Designing a minibinder against an Actinomycetes VOC domain protein

The target is a VOC domain-containing protein from Actinomycetes, shown as what may be a single domain: MADKTLDHVGMSVPDLDAAVAFFTGHFAAREVFRLPRVDGGAGRLGAPDDAAFALAMLDIGGARVELIQWWSPDAAGTPPRADLPGGTHLGIEVDDLPGALAALAAVPGVGVIGGPVTFEEGPTPGMSNAFVTTPWGGLIELLSWSS

The starting design is a 69-residue minibinder: MRRRRRRLARRLIRIAERYFRSLGIPVEVYPDEDSGWVYAFFELGGQEIELRMNVEDVDYFDRKFRRAQ

Co-folded model of the target and the binder:
């Protein structure tokens, strides 16, 4: 019984235009809507009340990712670690995993974490994956079932 | 096709105008010619906002704006 559905996942980004271009350029993302900078009222979103934000809703193969740029008064630090509680990543299926990985590795600021690895056994035999970080430190799992 | 995009734009304009009017928010909604975008211009707290919406997502906006009541 599906009385709840996942509408989107959110990702905070340092530069909205650059992040939109990254996903549209490398993952065939399509921009659904864009809200330019809004000042104030961010407390209802879990940010300081006086933070500003702008956002873009993207569609990647039918799944929605909401990119949010914040102007927050105390924002400083490093991207959240994916291996700590609260850490997350996006899993994106690709047709050509080695080609996608090679193209992404050439993008300034992208880091290759590991892979590709093909799993011959276990719960997902025949799956290959690789992990990259976006220029702003977000974790993406690239996966393919036909590699 | 430009013809299909124009039909989607007209529908999206009506949907958006109805939504903002239902909230009591004055709005101006315009298509951006053949770009596939519709823009809604309104004020929030004295700030002018320019929301742009993809006409290919008109069904998404129809559901979202109805359910935001």
């Amino acid at each position: 019984m599906a009385d709840k559905t996942l509408d989107h996942v959110g990702m905070s980004v340092p530069d909205l235009d650059a992040a939109v271009a990254f996903f549209t350029g490398h993952f065939a993302a399509r921009e659904v809507f864009r809200l330019p900078r809004v000042d104030g009222g961010a407390g209802r979103l879990g940010a300081p009340d006086d933070a500003a934000f702008a956002l873009a809703m993207l569609d990647i193969g039918g799944a929605r990712v909401e990119l949010i740029q914040w102007w927050s008064p105390d924002a400083a630090g490093t991207p959240p670690r994916a291996d700590l509680p609260g850490g997350t990543h996006l899993g994106i299926e690709v047709d050509d995993l080695p080609g996608a990985l090679a193209a992404l590795a050439a993008v300034p600021g992208v880091g290759v974490i590991g892979g590709p690895v093909t799993f011959e056994e276990g719960p997902t035999p025949g799956m290959s994956n690789a992990f990259v970080t976006t220029p702003w430190g977000g974790l993406i799992e690239l996966l393919s079932w036909s590699s | 096709m430009r013809r299909r995009r124009r039909r989607l734009a007209r529908r999206l304009i009506r949907i958006a105008e109805r939504y903002f009017r239902s909230l009591g928010i004055p709005v101006e909604v315009y298509p951006d010619e053949d770009s596939g975008w519709v823009y809604a211009f309104f004020e929030l707290g004295g700030q002018e906002i320019e929301l742009r919406m993809n006409v290919e997502d008109v069904d998404y906006f129809d559901r979202k704006f109805r359910r935001a009541q």

Nothing here is measured in a lab: the structures are computed, and each effect is judged by how a prediction model scores the interface.

The binder's third strand runs alongside a target strand, with binder R52 and N54 forming backbone hydrogen bonds to target R34 and V32. Binder Y60 and F61, on the second helix, lie against target V32 and F33. Salt bridges join binder R52, D57 and K64 to target E31, R30 and D7, respectively.

Substitutions are always in the binder. Each mutant is compared with the parent sequence, the best design up to that point, which changes only when a mutant beats it.

What does L51I/M53K do? Both sites are on the third strand, where L51 rests on target F33 and M53 grazes target V32 and F33.

Result: Computed binding goes down. I51 contacts target L35 instead of F33, while K53 stays peripheral. Binder Y60 also loses F33, and binder Q47 loses its hydrogen bond to the target R37 backbone. Poorer coverage of F33 may matter, but neither substitution is tested alone.

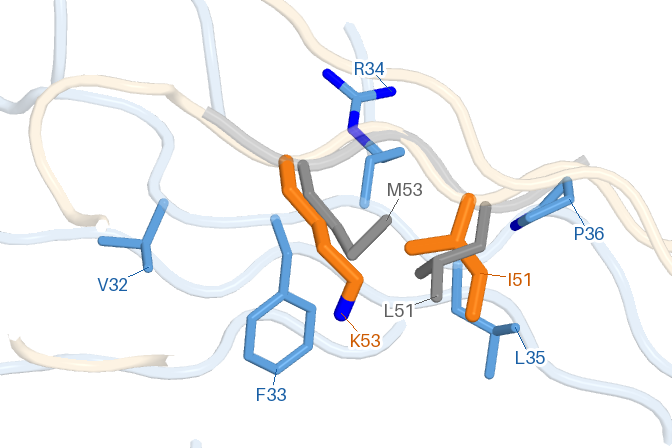
L51I/M53K near target V32, F33 and L35, with old side chains gray, new ones orange and target residues blue. The close-ups each come from a single predicted structure, whose polar contacts are dashed; the description keeps to bonds found in a majority of the models.

How does Q47S/E56Q fare? Q47, on the third strand, hydrogen-bonds to the backbone of target R37 and D39, and the loop residue E56 just brushes target R30.

Result: The pair is predicted to diminish binding. S47 only skims D39, and Q56 remains marginal. Serine is probably too short to bond to the target loop, though removing the charge at 56 could contribute.

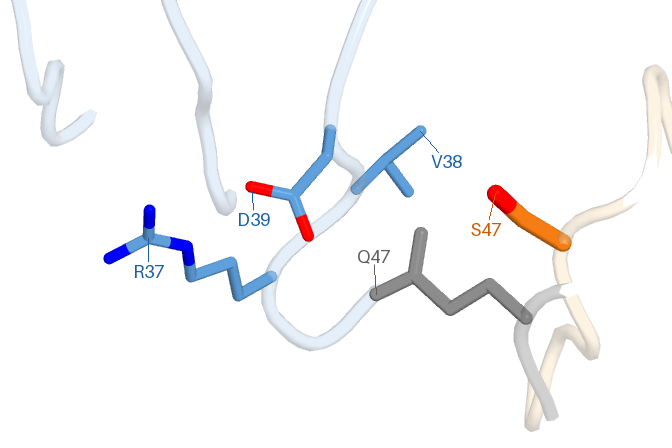
Q47S beside target R37, V38 and D39.

What happens with L51Y, which puts an aromatic ring where leucine meets target F33?

Result: The score is essentially unchanged, and leucine stays. Y51 reaches target R34 and L35 as well as F33, so there is room for a ring, but the broader contact brings no clear gain.

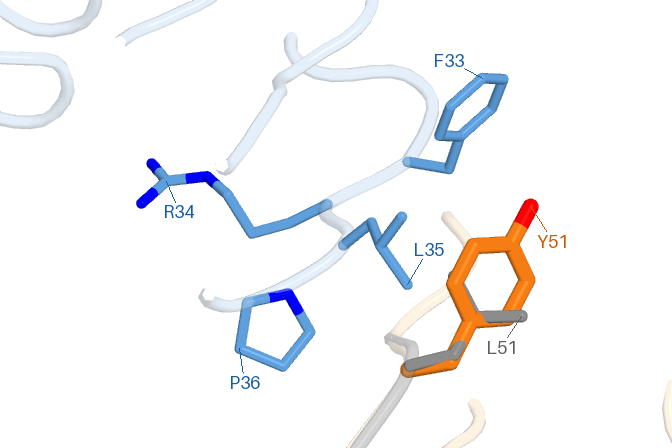
L51Y with target F33, R34 and L35.

What is the effect of D57Y? This loop aspartate forms a salt bridge with target R30 and leans on target V32.

Result: Computed binding goes up, and this mutant becomes the parent sequence. Y57 lies against target R30, V32 and D59 and hydrogen-bonds to D59. A broad ring with a polar tip seems to suit this partly charged surface well enough to outweigh the lost salt bridge.

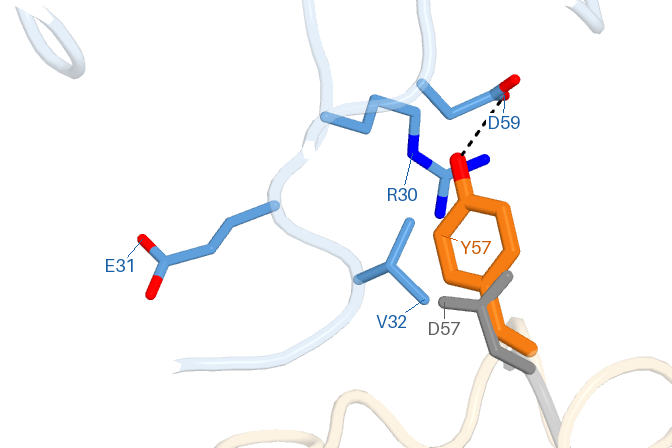
D57Y among target R30, V32 and D59.

Next, what about E50V/Y57I? E50, on the third strand, grazes target R34 and P36, while Y57 covers target R30, V32 and D59.

Result: This mutant is far inferior by the score, and no reliable bound arrangement emerges. Isoleucine has neither tyrosine's reach nor its hydroxyl, a plausible cause, although V50 may share the blame.

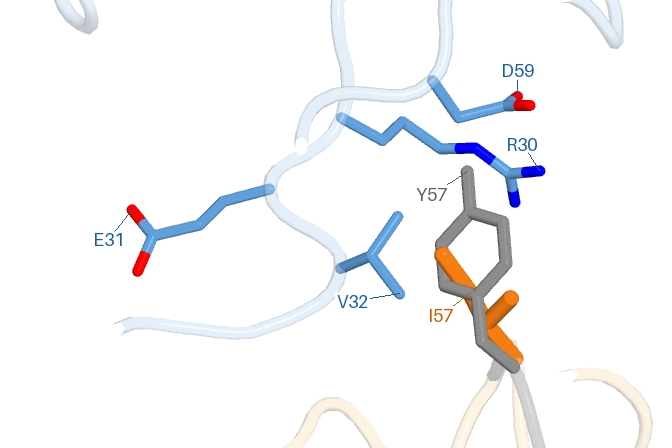
Y57I near target R30, V32 and D59.

How does the design respond to M53E/F61V? M53 makes only glancing contact with target V32 and F33, whereas the helix residue F61 sits against both.

Result: Computed binding drops sharply, and the model cannot place the binder with confidence. Shrinking the ring and adding a charge beside these hydrophobic residues could each be costly.

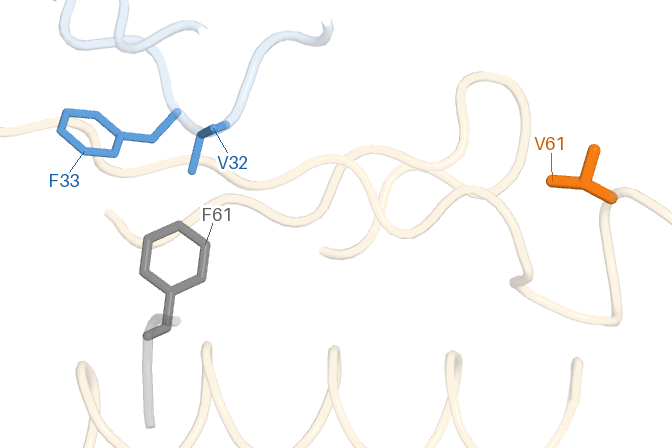
F61V by target V32 and F33, with the mutant laid onto the earlier design's pose.

What does F61M do alone, setting a flexible hydrophobic chain where the ring meets target V32 and F33?

Result: It is predicted to diminish binding greatly, leaving no dependable pose. Hydrophobicity alone appears insufficient here. The flat, rigid ring probably fits the patch, and may also steady the binder's helix.

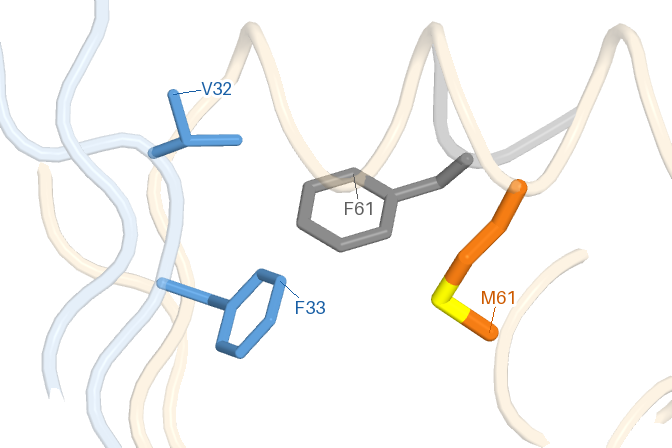
F61M by target V32 and F33, overlaid on the earlier design's pose.

What comes of R67K? R67 is near the end of the second helix and has no consistent contact with the target.

Result: Computed binding holds about level, so arginine is retained. K67 makes no steady contact either, and exchanging positive side chains away from the interface would be expected to matter little.

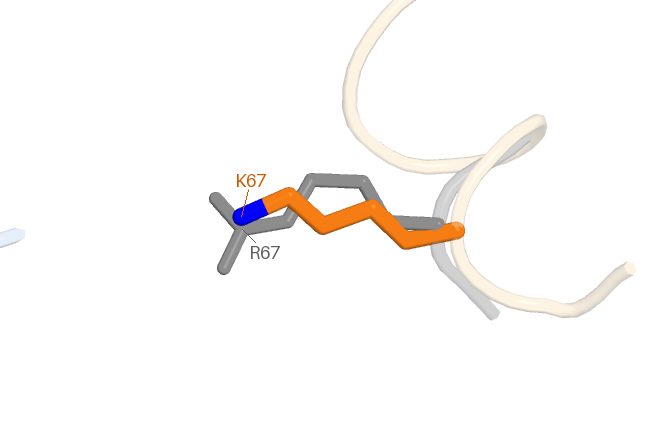
R67K, with no target residue close enough to draw.

How about Y60K? This tyrosine on the second helix lies across target V32, F33 and R64.

Result: The mutant scores far below the parent sequence. K60 still touches R64 but gives up V32 and F33. It likely pays twice, uncovering the hydrophobic patch and bringing a positive charge close to the target's arginine.

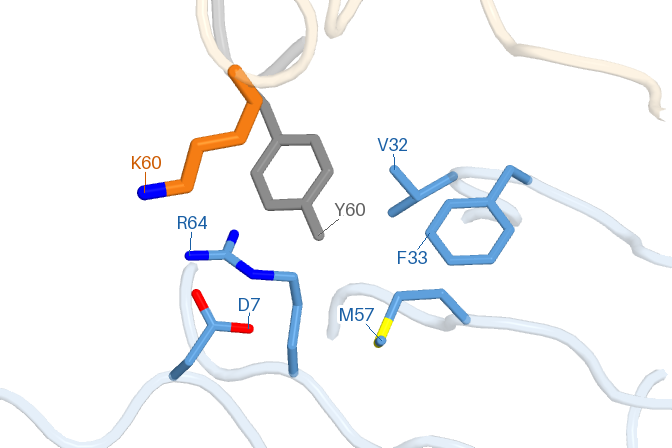
Y60K facing target V32, F33 and R64.

What follows from E50S/Y57R? E50 sits at the fringe of target R34 and P36, and Y57 spans target R30, V32 and D59.

Result: Computed binding falls steeply. S50 stays at the fringe. R57 touches R30 and V32 but loses D59, and its charge now lies near that of R30. Repulsion and the missing hydrogen bond are likely causes, though the effect of S50 is not separated.

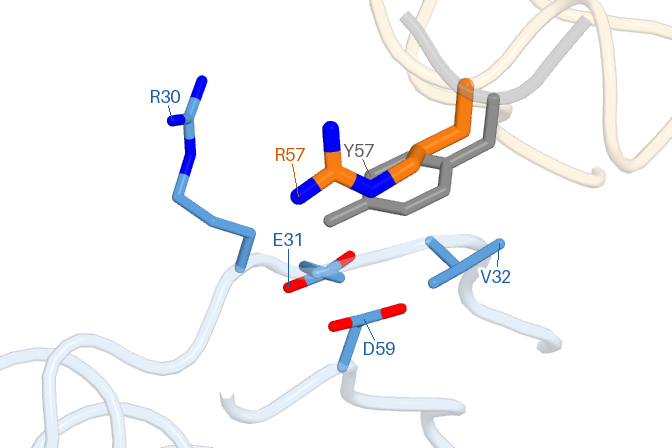
Y57R next to target R30, V32 and D59.

Where does I49V/Y57K lead? In the parent sequence, I49 on the third strand lightly touches target L35 and V38, and Y57 contacts target R30, V32 and D59.

Result: The combination is much inferior by the score. K57 keeps V32 and forms a salt bridge with D59, but leaves R30. V49 settles against L35, binder L44 gains target V38, and binder Q47 loses a hydrogen bond to target D39. The new salt bridge may be a poor substitute for the ring, but the shifts around 49 cloud that reading.

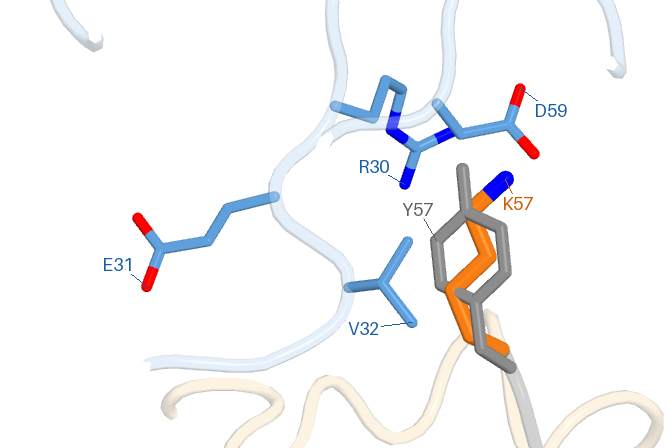
Y57K with target R30, V32 and D59.

What does R18Y/E50A bring? R18, on the first helix, has no lasting target contact, and E50 only skirts target R34 and P36.

Result: The pair is predicted to boost binding, and both substitutions enter the parent sequence. Y18 remains away from the target and A50 remains marginal, so the contacts do not explain the gain, and neither change can claim it alone.

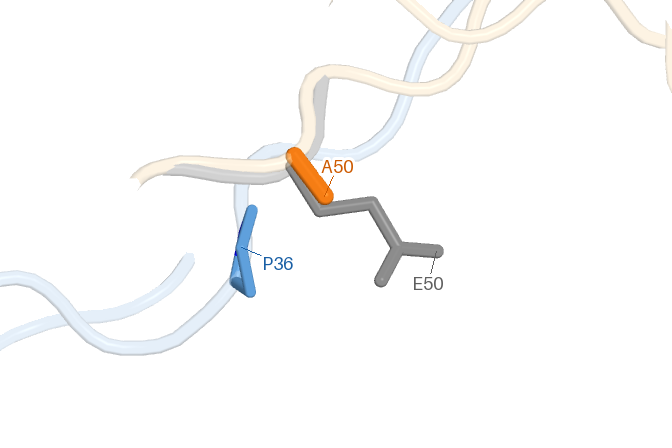
E50A near target P36.

How does L51V/F61L turn out? L51 now rests on target F33 and L35, and F61 on target V32 and F33.

Result: Computed binding goes far down, with no trustworthy placement of the binder. Two side chains that meet F33 shrink at once, which probably leaves it poorly covered. Their separate shares are unknown.

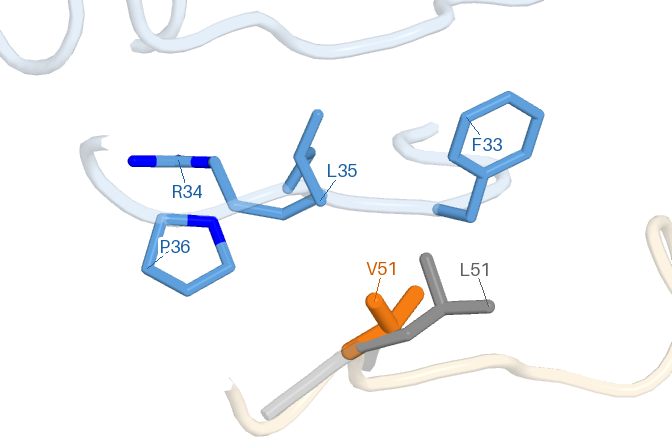
L51V near target F33, R34 and L35.

And Q47N/Y57E? Q47 bonds to the backbone of target R37 and D39 and touches V38, while Y57 lies on target R30, V32 and D59.

Result: A large loss of binding is predicted. N47 keeps V38 but loses the hydrogen bonds, and binder I49 picks up target L35 and V38. E57 touches V32 and forms a salt bridge with R30, much as the original aspartate does, but misses D59. Both the shorter amide and the absent ring may hurt.

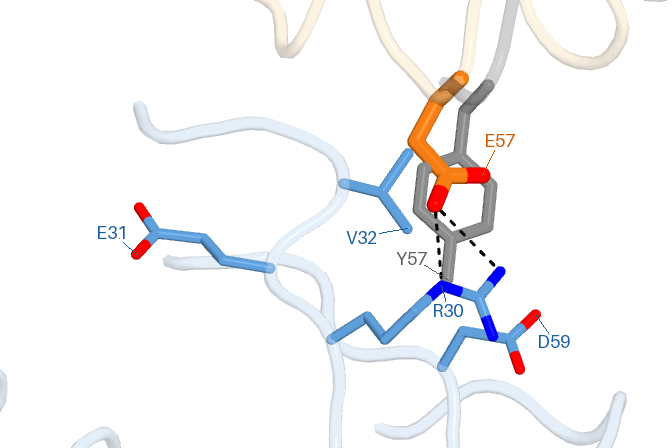
Y57E beside target R30, V32 and D59.

What is the outcome of W37F/L51F? W37, on the second strand, lies against target E31, and L51 against target F33 and L35.

Result: This mutant is superior by the score and takes over as the parent sequence. F37 keeps E31, and F51 spans F33, R34 and L35. The wider packing may help, but tyrosine reaches the same residues without a gain in the earlier L51Y mutant. The benefit could come from a ring lacking the hydroxyl, from F37, or from both.

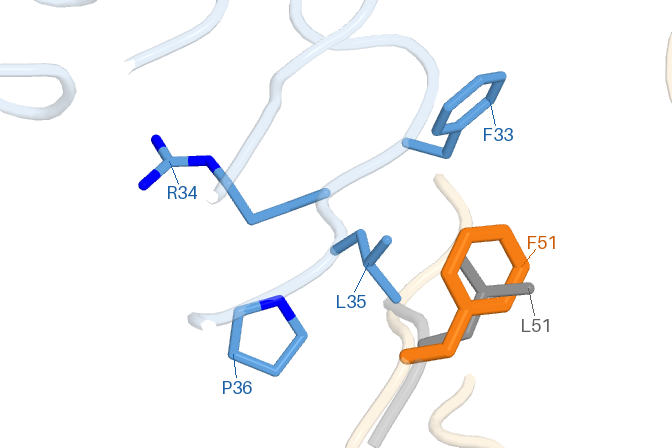
L51F against target F33, R34 and L35.

What does F61L do by itself in this parent sequence, where F61 still contacts target V32 and F33?

Result: It is predicted to diminish binding severely, and the pose becomes uncertain. Leucine is hydrophobic but has no flat face, so shape again seems important. A substitution like this could account for the L51V/F61L loss without any harm from V51.

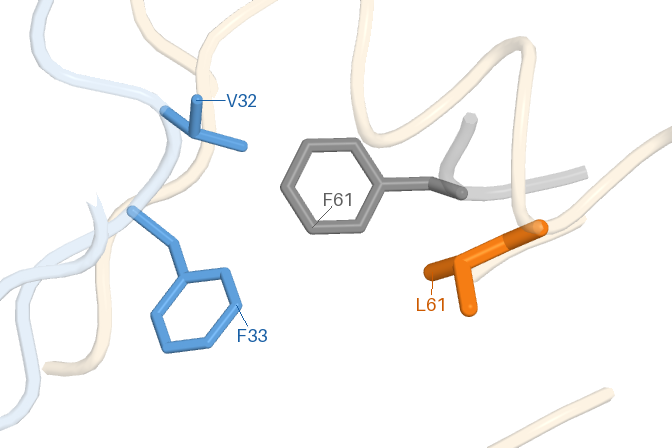
F61L near target V32 and F33.

What about Y30V/F61L? Binder Y30, on the first strand, makes no regular target contact, and F61 rests on target V32 and F33.

Result: Computed binding again plunges, without a convincing bound structure. F61L alone already does this, so the mutant says little about V30 except that it offers no rescue.

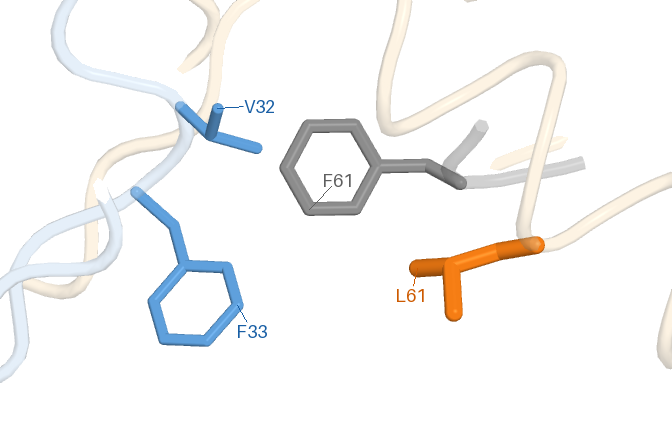
F61L alongside target V32 and F33.

How does F61M behave with F37 and F51 in place, when it replaces the ring lying on target V32 and F33?

Result: It is far inferior by the score, and the binder's position is again unresolved. The ring at 51 apparently cannot stand in for the one at 61, even though both contact F33.

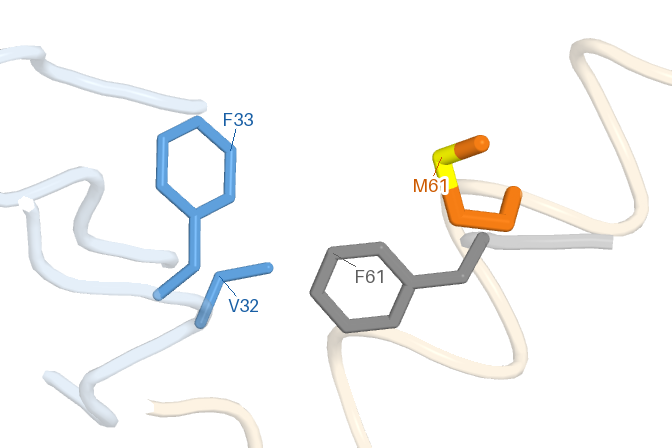
F61M next to target V32 and F33.

The best design overall carries R18Y/W37F/E50A/L51F/D57Y. Its modelled interface is confident, and it is far superior to the starting design by the score: MRRRRRRLARRLIRIAEYYFRSLGIPVEVYPDEDSGFVYAFFELGGQEIAFRMNVEYVDYFDRKFRRAQ

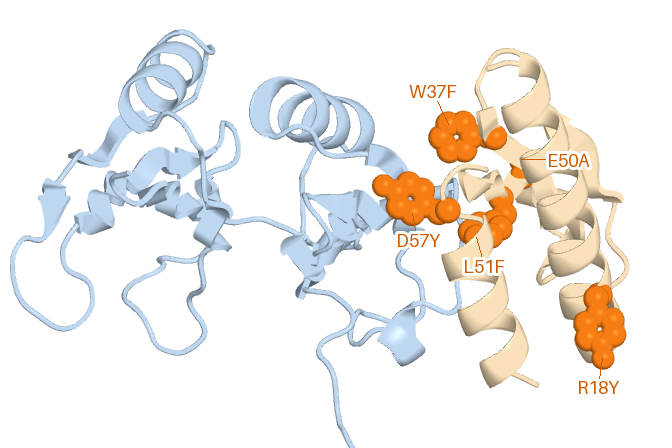
The final complex, with the target pale blue, the binder pale orange and side chains that differ from the start as orange spheres.

What does this target want from a binder? The predictions favor a strand paired with the target's through binder R52 and N54, with aromatic side chains covering target V32 and F33. Position 61 favors phenylalanine, as methionine and leucine each cause a large computed loss. Tyrosine at 60 covers the same patch and reaches target R64. Tyrosine at 57, which spans target R30, V32 and D59 and hydrogen-bonds to D59, gives the only gain traced to a single substitution.

Position 51 accepts a ring, and phenylalanine is favored there in company with F37. Glutamine at 47 appears to have the length needed to bond to the target loop at R37 and D39. The salt bridges from binder R52 to target E31 and binder K64 to target D7 persist, though neither is tested.

The predictions argue against nonaromatic side chains at 61 and a positive charge at 60, beside target R64. Less firmly, because those mutants carry other changes, they argue against shortening Q47 or trading Y57 for a charged or aliphatic residue, even one that makes a salt bridge.